# Determinants of a nanobody interface on a rhodanese-related sulfurtransferase

## The target and its site

The target was a rhodanese-related sulfurtransferase, possibly represented by only one domain of the protein. Rhodanese-family enzymes typically transfer sulfur atoms between molecules.

Target sequence: MAESEHVLDWLQSWYRSQCDGDWEHEWGVAIETLDNPGWTVRVDLEETDLADREYPRQEVIRGEHDWVMAWTSEKTFHVACGPGNLSEALRLFRAWATTSAVTGESVTP

The binder was a nanobody, a single antibody domain that meets its target mainly through three loops, CDR1 to CDR3. Residues of both chains were numbered sequentially.

Starting design: DVQLQASGGGSVQAGGSLRLSCVASQNLDHVIYEGWYRQVPGSQRERVALILSRFIYYAGSVEGRFTISRDNAKNSIYLQMNNLKPEDSAVYYCRALVEGPYWGQGTQVTVSS

All structures here were computed, and every statement about binding rests on a predicted interface score, not on a measurement.

The modelled site combined an apolar patch with a polar rim. Target residues I61, W67, M69, W71 and A80 formed the patch, which binder residues I32, L52 and F55 covered. Around it, binder R47 formed a salt bridge with target E64 and hydrogen bonds to N36, while binder R95 paired with target D35. Binder S53 hydrogen-bonded to target E59, and the backbone of binder V31 to target R57. Binder L97 lay against target L34. Each trial below altered the best design so far and was judged against it.

## The CDR3 contact with L34 and its surroundings

Trial 1 carried the mutation L97→Y, in CDR3. Its predicted effect was favorable for binding, by a plain margin, and the variant became the best design so far. L97 had packed against target L34, and Y97 kept that contact. Elsewhere, binder Y33 gained a hydrogen bond to target D35, while I32 lost its contact with M69. The larger aromatic side chain probably covered L34 more fully.

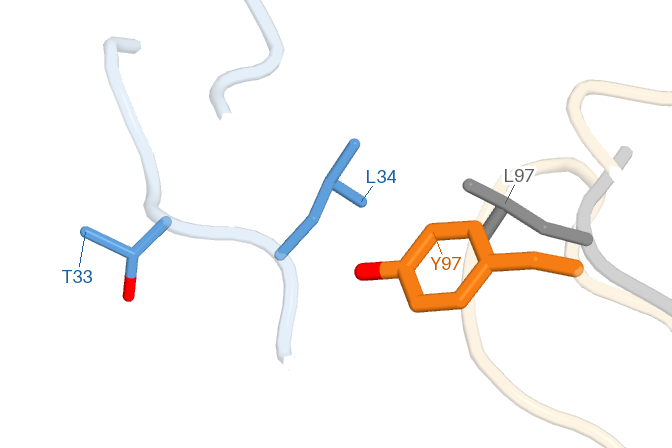
Close-up of L97→Y near target residues T33 and L34, with the old side chain in gray, the new one in orange and the target in blue. The close-ups each come from a single predicted structure, whose polar contacts are dashed; the text goes by what most predictions agree on, which may be fewer bonds.

Trial 2 tested Y57→F, in CDR2. The complex formed by the target and this binder was predicted to be no different from the best design so far, which was retained. Y57 had packed on target E64; F57 did the same and also touched G63. Removing the hydroxyl group therefore seemed to cost little, presumably because the aromatic ring supplied most of the contact.

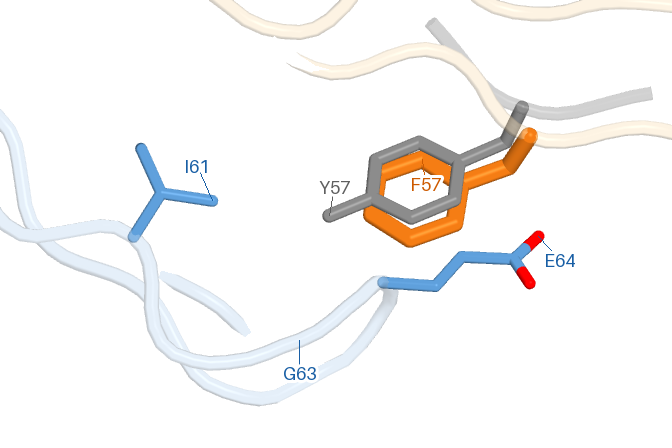
Close-up of Y57→F with target residues I61, G63 and E64.

Trial 3 combined I32→W in CDR1 with Y97→N in CDR3. Predicted binding dropped far below that of the best design so far, which stayed in place. I32 had packed on target W67, W71 and A80, and Y97 on L34. Neither replacement was placed reliably in the model, so its new contacts could not be read. The result left open which mutation did the damage.

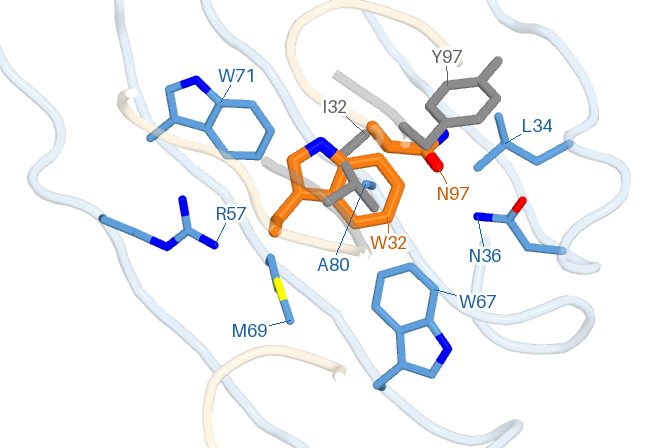
Close-up of I32→W and Y97→N with target residues L34, N36, R57, W67, M69, W71 and A80.

## The CDR2 face over E59 and I61

Trial 4 introduced S53→L, in CDR2. The predicted effect was strongly unfavorable for binding, and the mutation was not carried forward. S53 had hydrogen-bonded to target E59 and packed on I61. L53 kept I61 and reached W67 and M69, but gave up the hydrogen bond. Nearby, R54 gained a salt bridge with E59, yet L52 lost I61, V31 lost its bond to R57, and R47 lost its bond to the backbone of N36. The bulkier side chain probably disturbed its neighbors more than its own packing repaid.

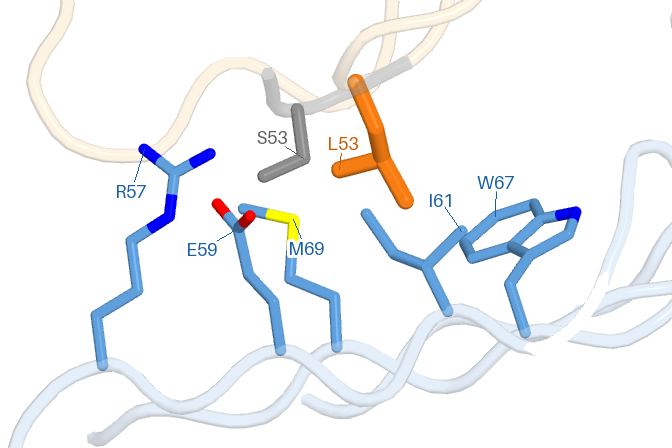
Close-up of S53→L with target residues R57, E59, I61, W67 and M69.

Trial 5 combined Y33→R in CDR1, S53→N in CDR2 and R95→S in CDR3. The complex was predicted to be much looser than with the best design so far, which was kept. Y33 had packed on target L34 and N36 and hydrogen-bonded to D35; R33 instead formed a salt bridge with D35. N53 exchanged the contacts with E59 and I61 for packing on W67, and S95 lost the salt bridge that R95 had made with D35. The whole binder shifted, and R47 lost its hydrogen bonds to N36. One charged contact with D35 had in effect replaced another, probably at the expense of aromatic packing, but the three mutations could not be separated.

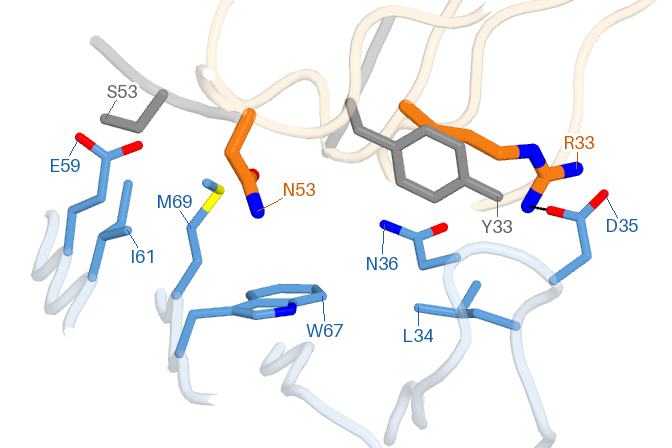
Close-up of S53→N and Y33→R with target residues L34, D35, N36, E59, I61, W67 and M69.

Trial 6 combined F55→L and Y57→W in CDR2 with Y97→L in CDR3. Binding was predicted to drop by a large margin, and the best design so far was unchanged. L55 held target I61 and added E64, W57 still packed on E64 and gained a hydrogen bond to it, and L97 still packed on L34. These contacts did not explain the drop. The return to leucine at position 97 undid an earlier predicted gain, but its share of the loss was unknown.

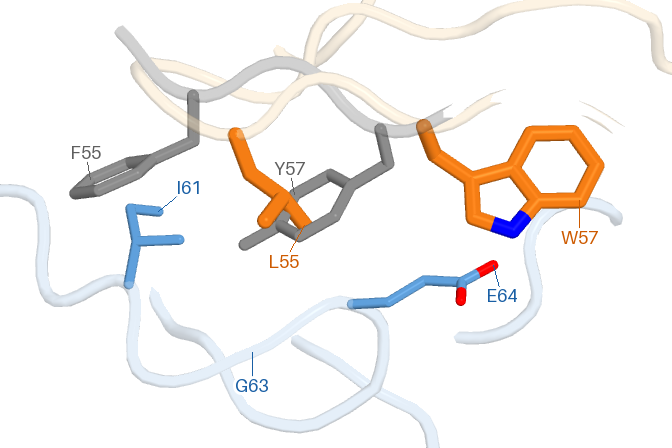
Close-up of Y57→W and F55→L with target residues I61, G63 and E64.

Trial 7 paired Y33→F in CDR1 with S53→G in CDR2. The predicted effect was favorable for binding, again plainly so, and this variant became the best design so far. F33 kept the packing of Y33 on target L34 and N36 but lost the hydrogen bond to D35. G53 gave up the hydrogen bond to E59 and made only marginal contact with E59, I61 and M69. Two polar contacts had thus disappeared without a predicted penalty, possibly because a small residue at position 53 let the surrounding loop sit closer. The gain belonged to the pair, not to either mutation alone.

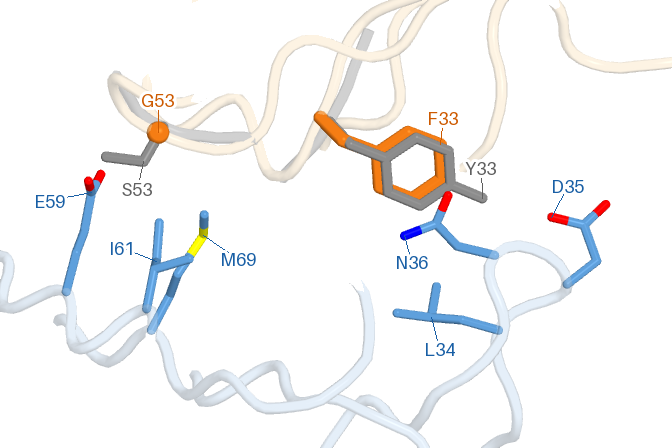
Close-up of Y33→F and S53→G with target residues L34, D35, N36, E59, I61 and M69.

## The center of the interface, from N36 to W71

Trial 8 tested F33→S, in CDR1. The complex was predicted to be much looser than with the best design so far, and F33 was retained. F33 had packed on target L34 and N36; S33 formed a hydrogen bond to N36 but no longer packed on either. A small polar side chain probably could not replace the surface covered by the aromatic ring.

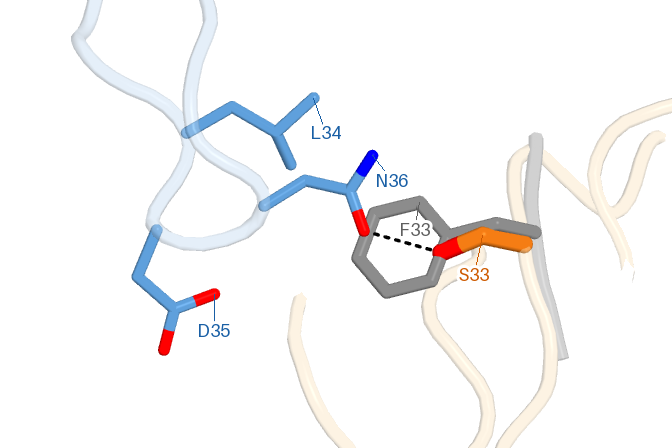
Close-up of F33→S with target residues L34, D35 and N36.

Trial 9 tested L52→F, in CDR2. Predicted binding dropped sharply, and L52 was retained. L52 had packed on target I61, W67 and M69, whereas F52 kept only W67. Although both side chains are apolar, the larger ring probably fitted this part of the patch less well.

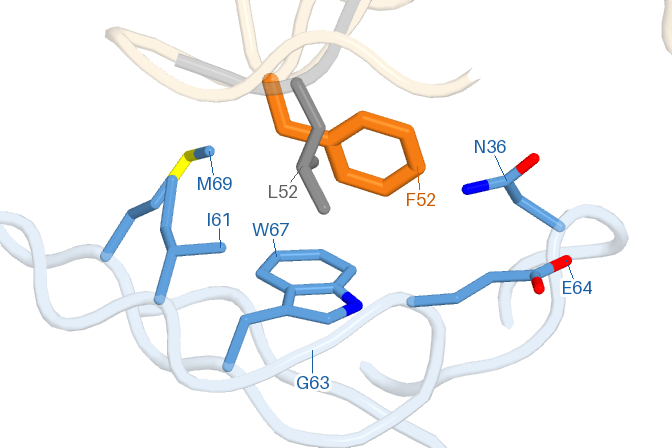
Close-up of L52→F with target residues N36, I61, G63, E64, W67 and M69.

Trial 10 tested L50→R, also in CDR2. The predicted effect was strongly unfavorable for binding, so the best design so far remained in place. L50 had made only slight contact with target N36 and E64. R50 gained hydrogen bonds to N36, including its backbone, and a salt bridge with E64. On contacts alone this looked like an improvement, so the modelled interface offered no explanation for the loss.

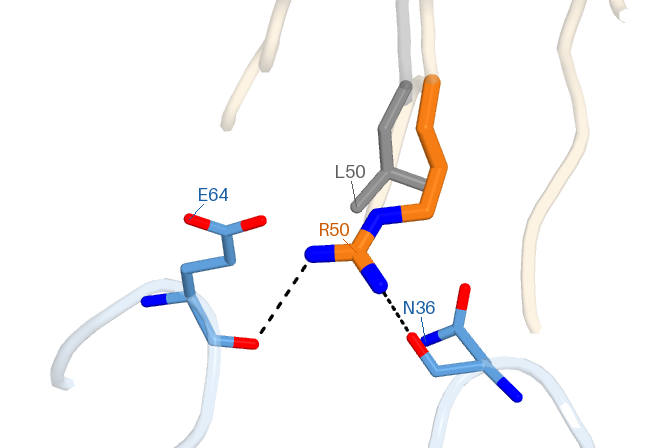
Close-up of L50→R with target residues N36 and E64.

Trial 11 combined H30→R in CDR1 with R95→T in CDR3. The complex was predicted to be much looser than with the best design so far, which was kept. H30 had packed on target W71; R30 instead hydrogen-bonded to S73, and its backbone to R57. T95 made no stable contact where R95 had formed a salt bridge with D35, and L52 lost I61. Losing the positive charge opposite D35 was a plausible cause, but the change at position 30 could not be excluded.

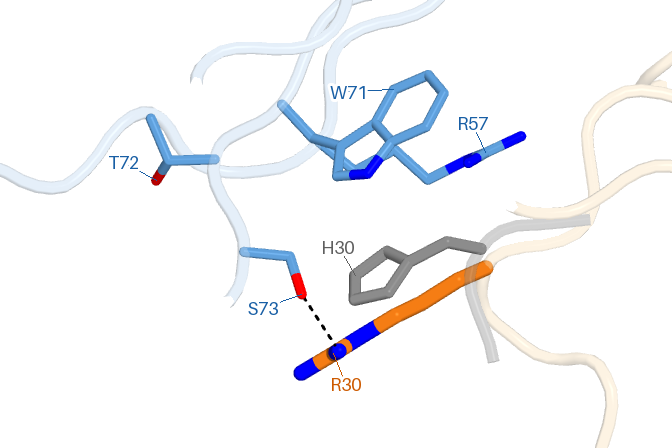
Close-up of H30→R with target residues R57, W71, T72 and S73.

## The CDR2 edge and its neighbors

Trial 12 tested F55→Y, in CDR2. Binding was predicted to stay level, and the best design so far was not replaced. Both F55 and Y55 packed on target I61, and H30 gained a hydrogen bond to W71. The added hydroxyl group was apparently tolerated because the aromatic contact survived.

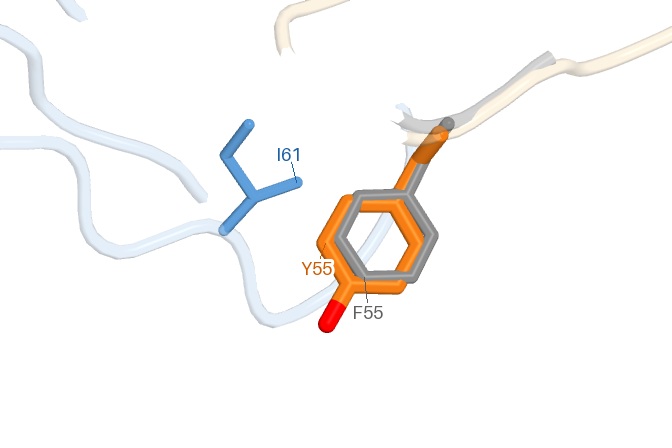
Close-up of F55→Y with target residue I61.

Trial 13 combined L52→I and F55→L in CDR2 with Y97→K in CDR3. The predicted effect was strongly unfavorable for binding, and none of the mutations was carried forward. Before the change, L52 had packed on target I61, W67 and M69, F55 on I61, and Y97 on L34. The model did not settle the replacements with confidence, so neither a contact-based reason nor a single culprit could be given.

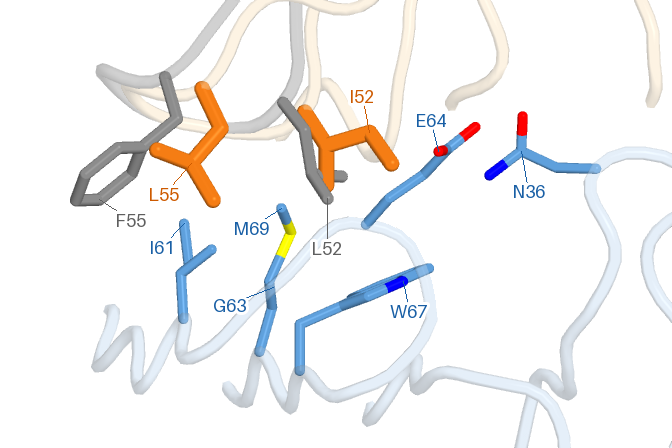
Close-up of L52→I and F55→L with target residues N36, I61, G63, E64, W67 and M69.

Trial 14 combined R54→D, F55→K and Y57→F, all in CDR2. The complex was predicted to be tighter than with the best design so far, by a plain margin, and this variant took its place. D54 made only slight contact with target E59 and I61, as R54 had with E59. K55 kept the packing on I61, while F57 kept G63 and E64 and added I61. H30 also gained a hydrogen bond to W71. The extra apolar contact of F57 may have helped, but Y57→F alone had been neutral in an earlier background, and the gain could not be divided among the three.

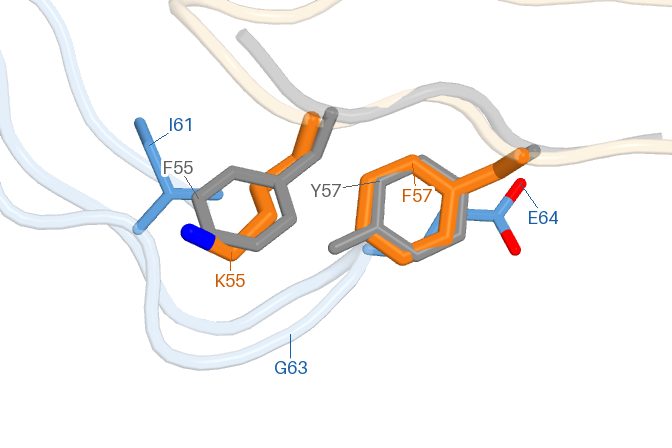
Close-up of Y57→F and F55→K with target residues I61, G63 and E64.

Trial 15 combined G53→R in CDR2 with Y97→L in CDR3. Binding was predicted to drop far below the best design so far, which was kept. G53 had made only marginal contacts; R53 formed a salt bridge with target E59. L97 still packed on L34. However, H30 lost W71 and S73, and V31 lost its bond to R57. The large side chain at position 53 may have displaced CDR1, although the change at position 97 was not isolated.

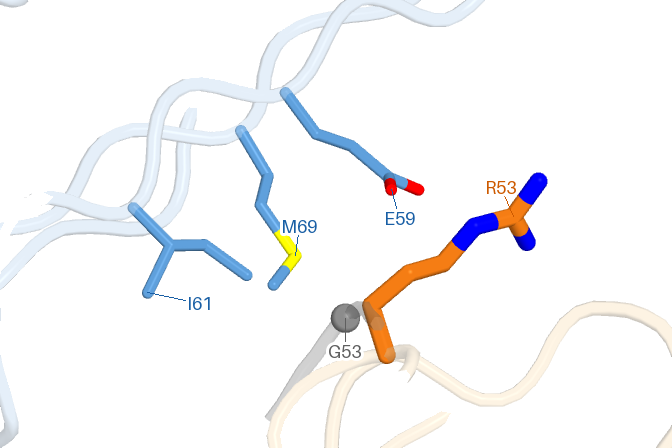
Close-up of G53→R with target residues E59, I61 and M69.

Trial 16 combined L50→G and F57→L, both in CDR2. The predicted effect was strongly unfavorable for binding, and both original residues were retained. G50 lost the slight contacts of L50 with target N36 and E64. L57 kept E64 but lost I61 and G63, which F57 had covered. R47 also lost its bond to the backbone of N36. Smaller side chains probably left the interface less well filled, with the two contributions unresolved.

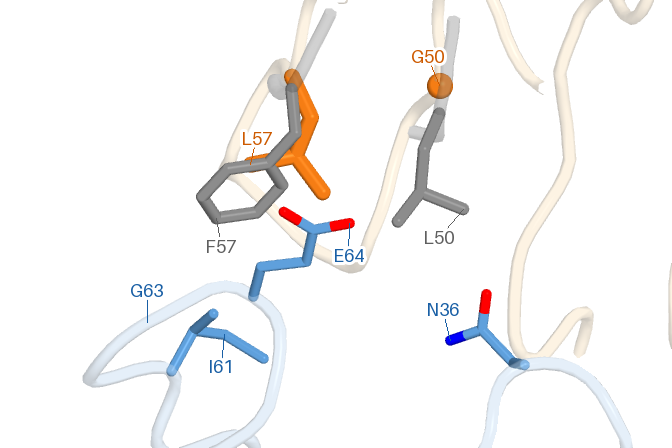
Close-up of F57→L and L50→G with target residues N36, I61, G63 and E64.

Trial 17 combined L52→F in CDR2 with Y97→K in CDR3. The complex was predicted to be much looser than with the best design so far, which was again retained. L52 had packed on target I61, W67 and M69, and Y97 on L34; the new side chains could not be placed with confidence. The loss agreed with the earlier drop for L52→F alone, but the effect of K97 remained unknown.

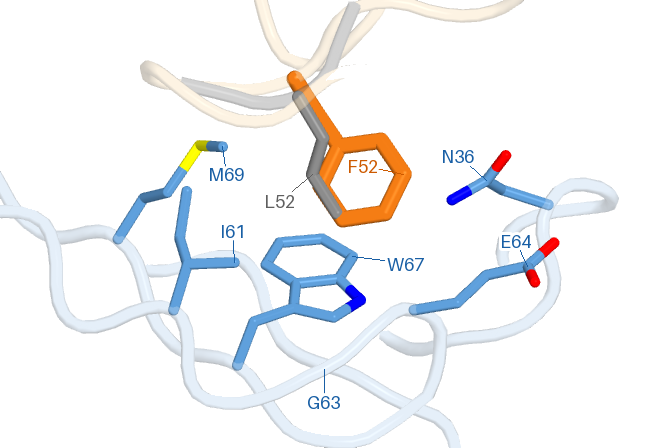
Close-up of L52→F with target residues N36, I61, G63, E64, W67 and M69.

The best design overall was therefore the variant from trial 14. It was predicted to bind far better than the starting design, from which it differed by Y33→F, S53→G, R54→D, F55→K, Y57→F and L97→Y.

Final design: DVQLQASGGGSVQAGGSLRLSCVASQNLDHVIFEGWYRQVPGSQRERVALILGDKIFYAGSVEGRFTISRDNAKNSIYLQMNNLKPEDSAVYYCRAYVEGPYWGQGTQVTVSS

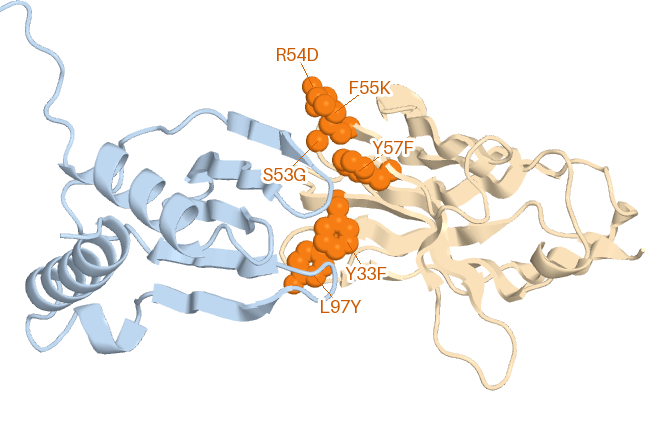
The whole final complex, with the target in pale blue, the binder in pale orange and the side chains that differ from the start as orange spheres.

## What this target wants from a binder

The predictions favored a compact apolar center. Leucine at binder position 52 suited target I61, W67 and M69: phenylalanine alone brought a large predicted loss, and isoleucine failed in combination. I32 covered W67, W71 and A80, but its only replacement, tryptophan, was tested alongside another mutation. At position 33 an aromatic side chain was favored beside L34 and N36, since serine alone was strongly unfavorable.

Position 53 appeared to need a small residue. Leucine alone was costly, asparagine and arginine appeared only in losing combinations, and glycine succeeded together with F33. At position 97, tyrosine against L34 was the best-supported choice; asparagine, leucine and lysine all failed there, though always in company.

On the polar rim, the predictions favored keeping arginine at position 95 opposite D35, although both of its replacements were tested in combinations. R47, which served N36 and E64, was never varied, so its importance was inferred from its contacts alone. L50 was best left in place: arginine alone was strongly unfavorable, and glycine failed in combination.

The edge of CDR2 was more permissive. Position 55 accepted phenylalanine or tyrosine, and lysine within a successful combination. Position 57 accepted tyrosine or phenylalanine, whereas tryptophan and leucine occurred only in losing combinations. Aspartate at position 54 was supported only as part of a group.

Above all, the predictions advised against buying a new polar contact at the cost of fit. R50 and R53 each gained a salt bridge, and S33 a hydrogen bond, yet every design carrying one of them was predicted to bind far worse.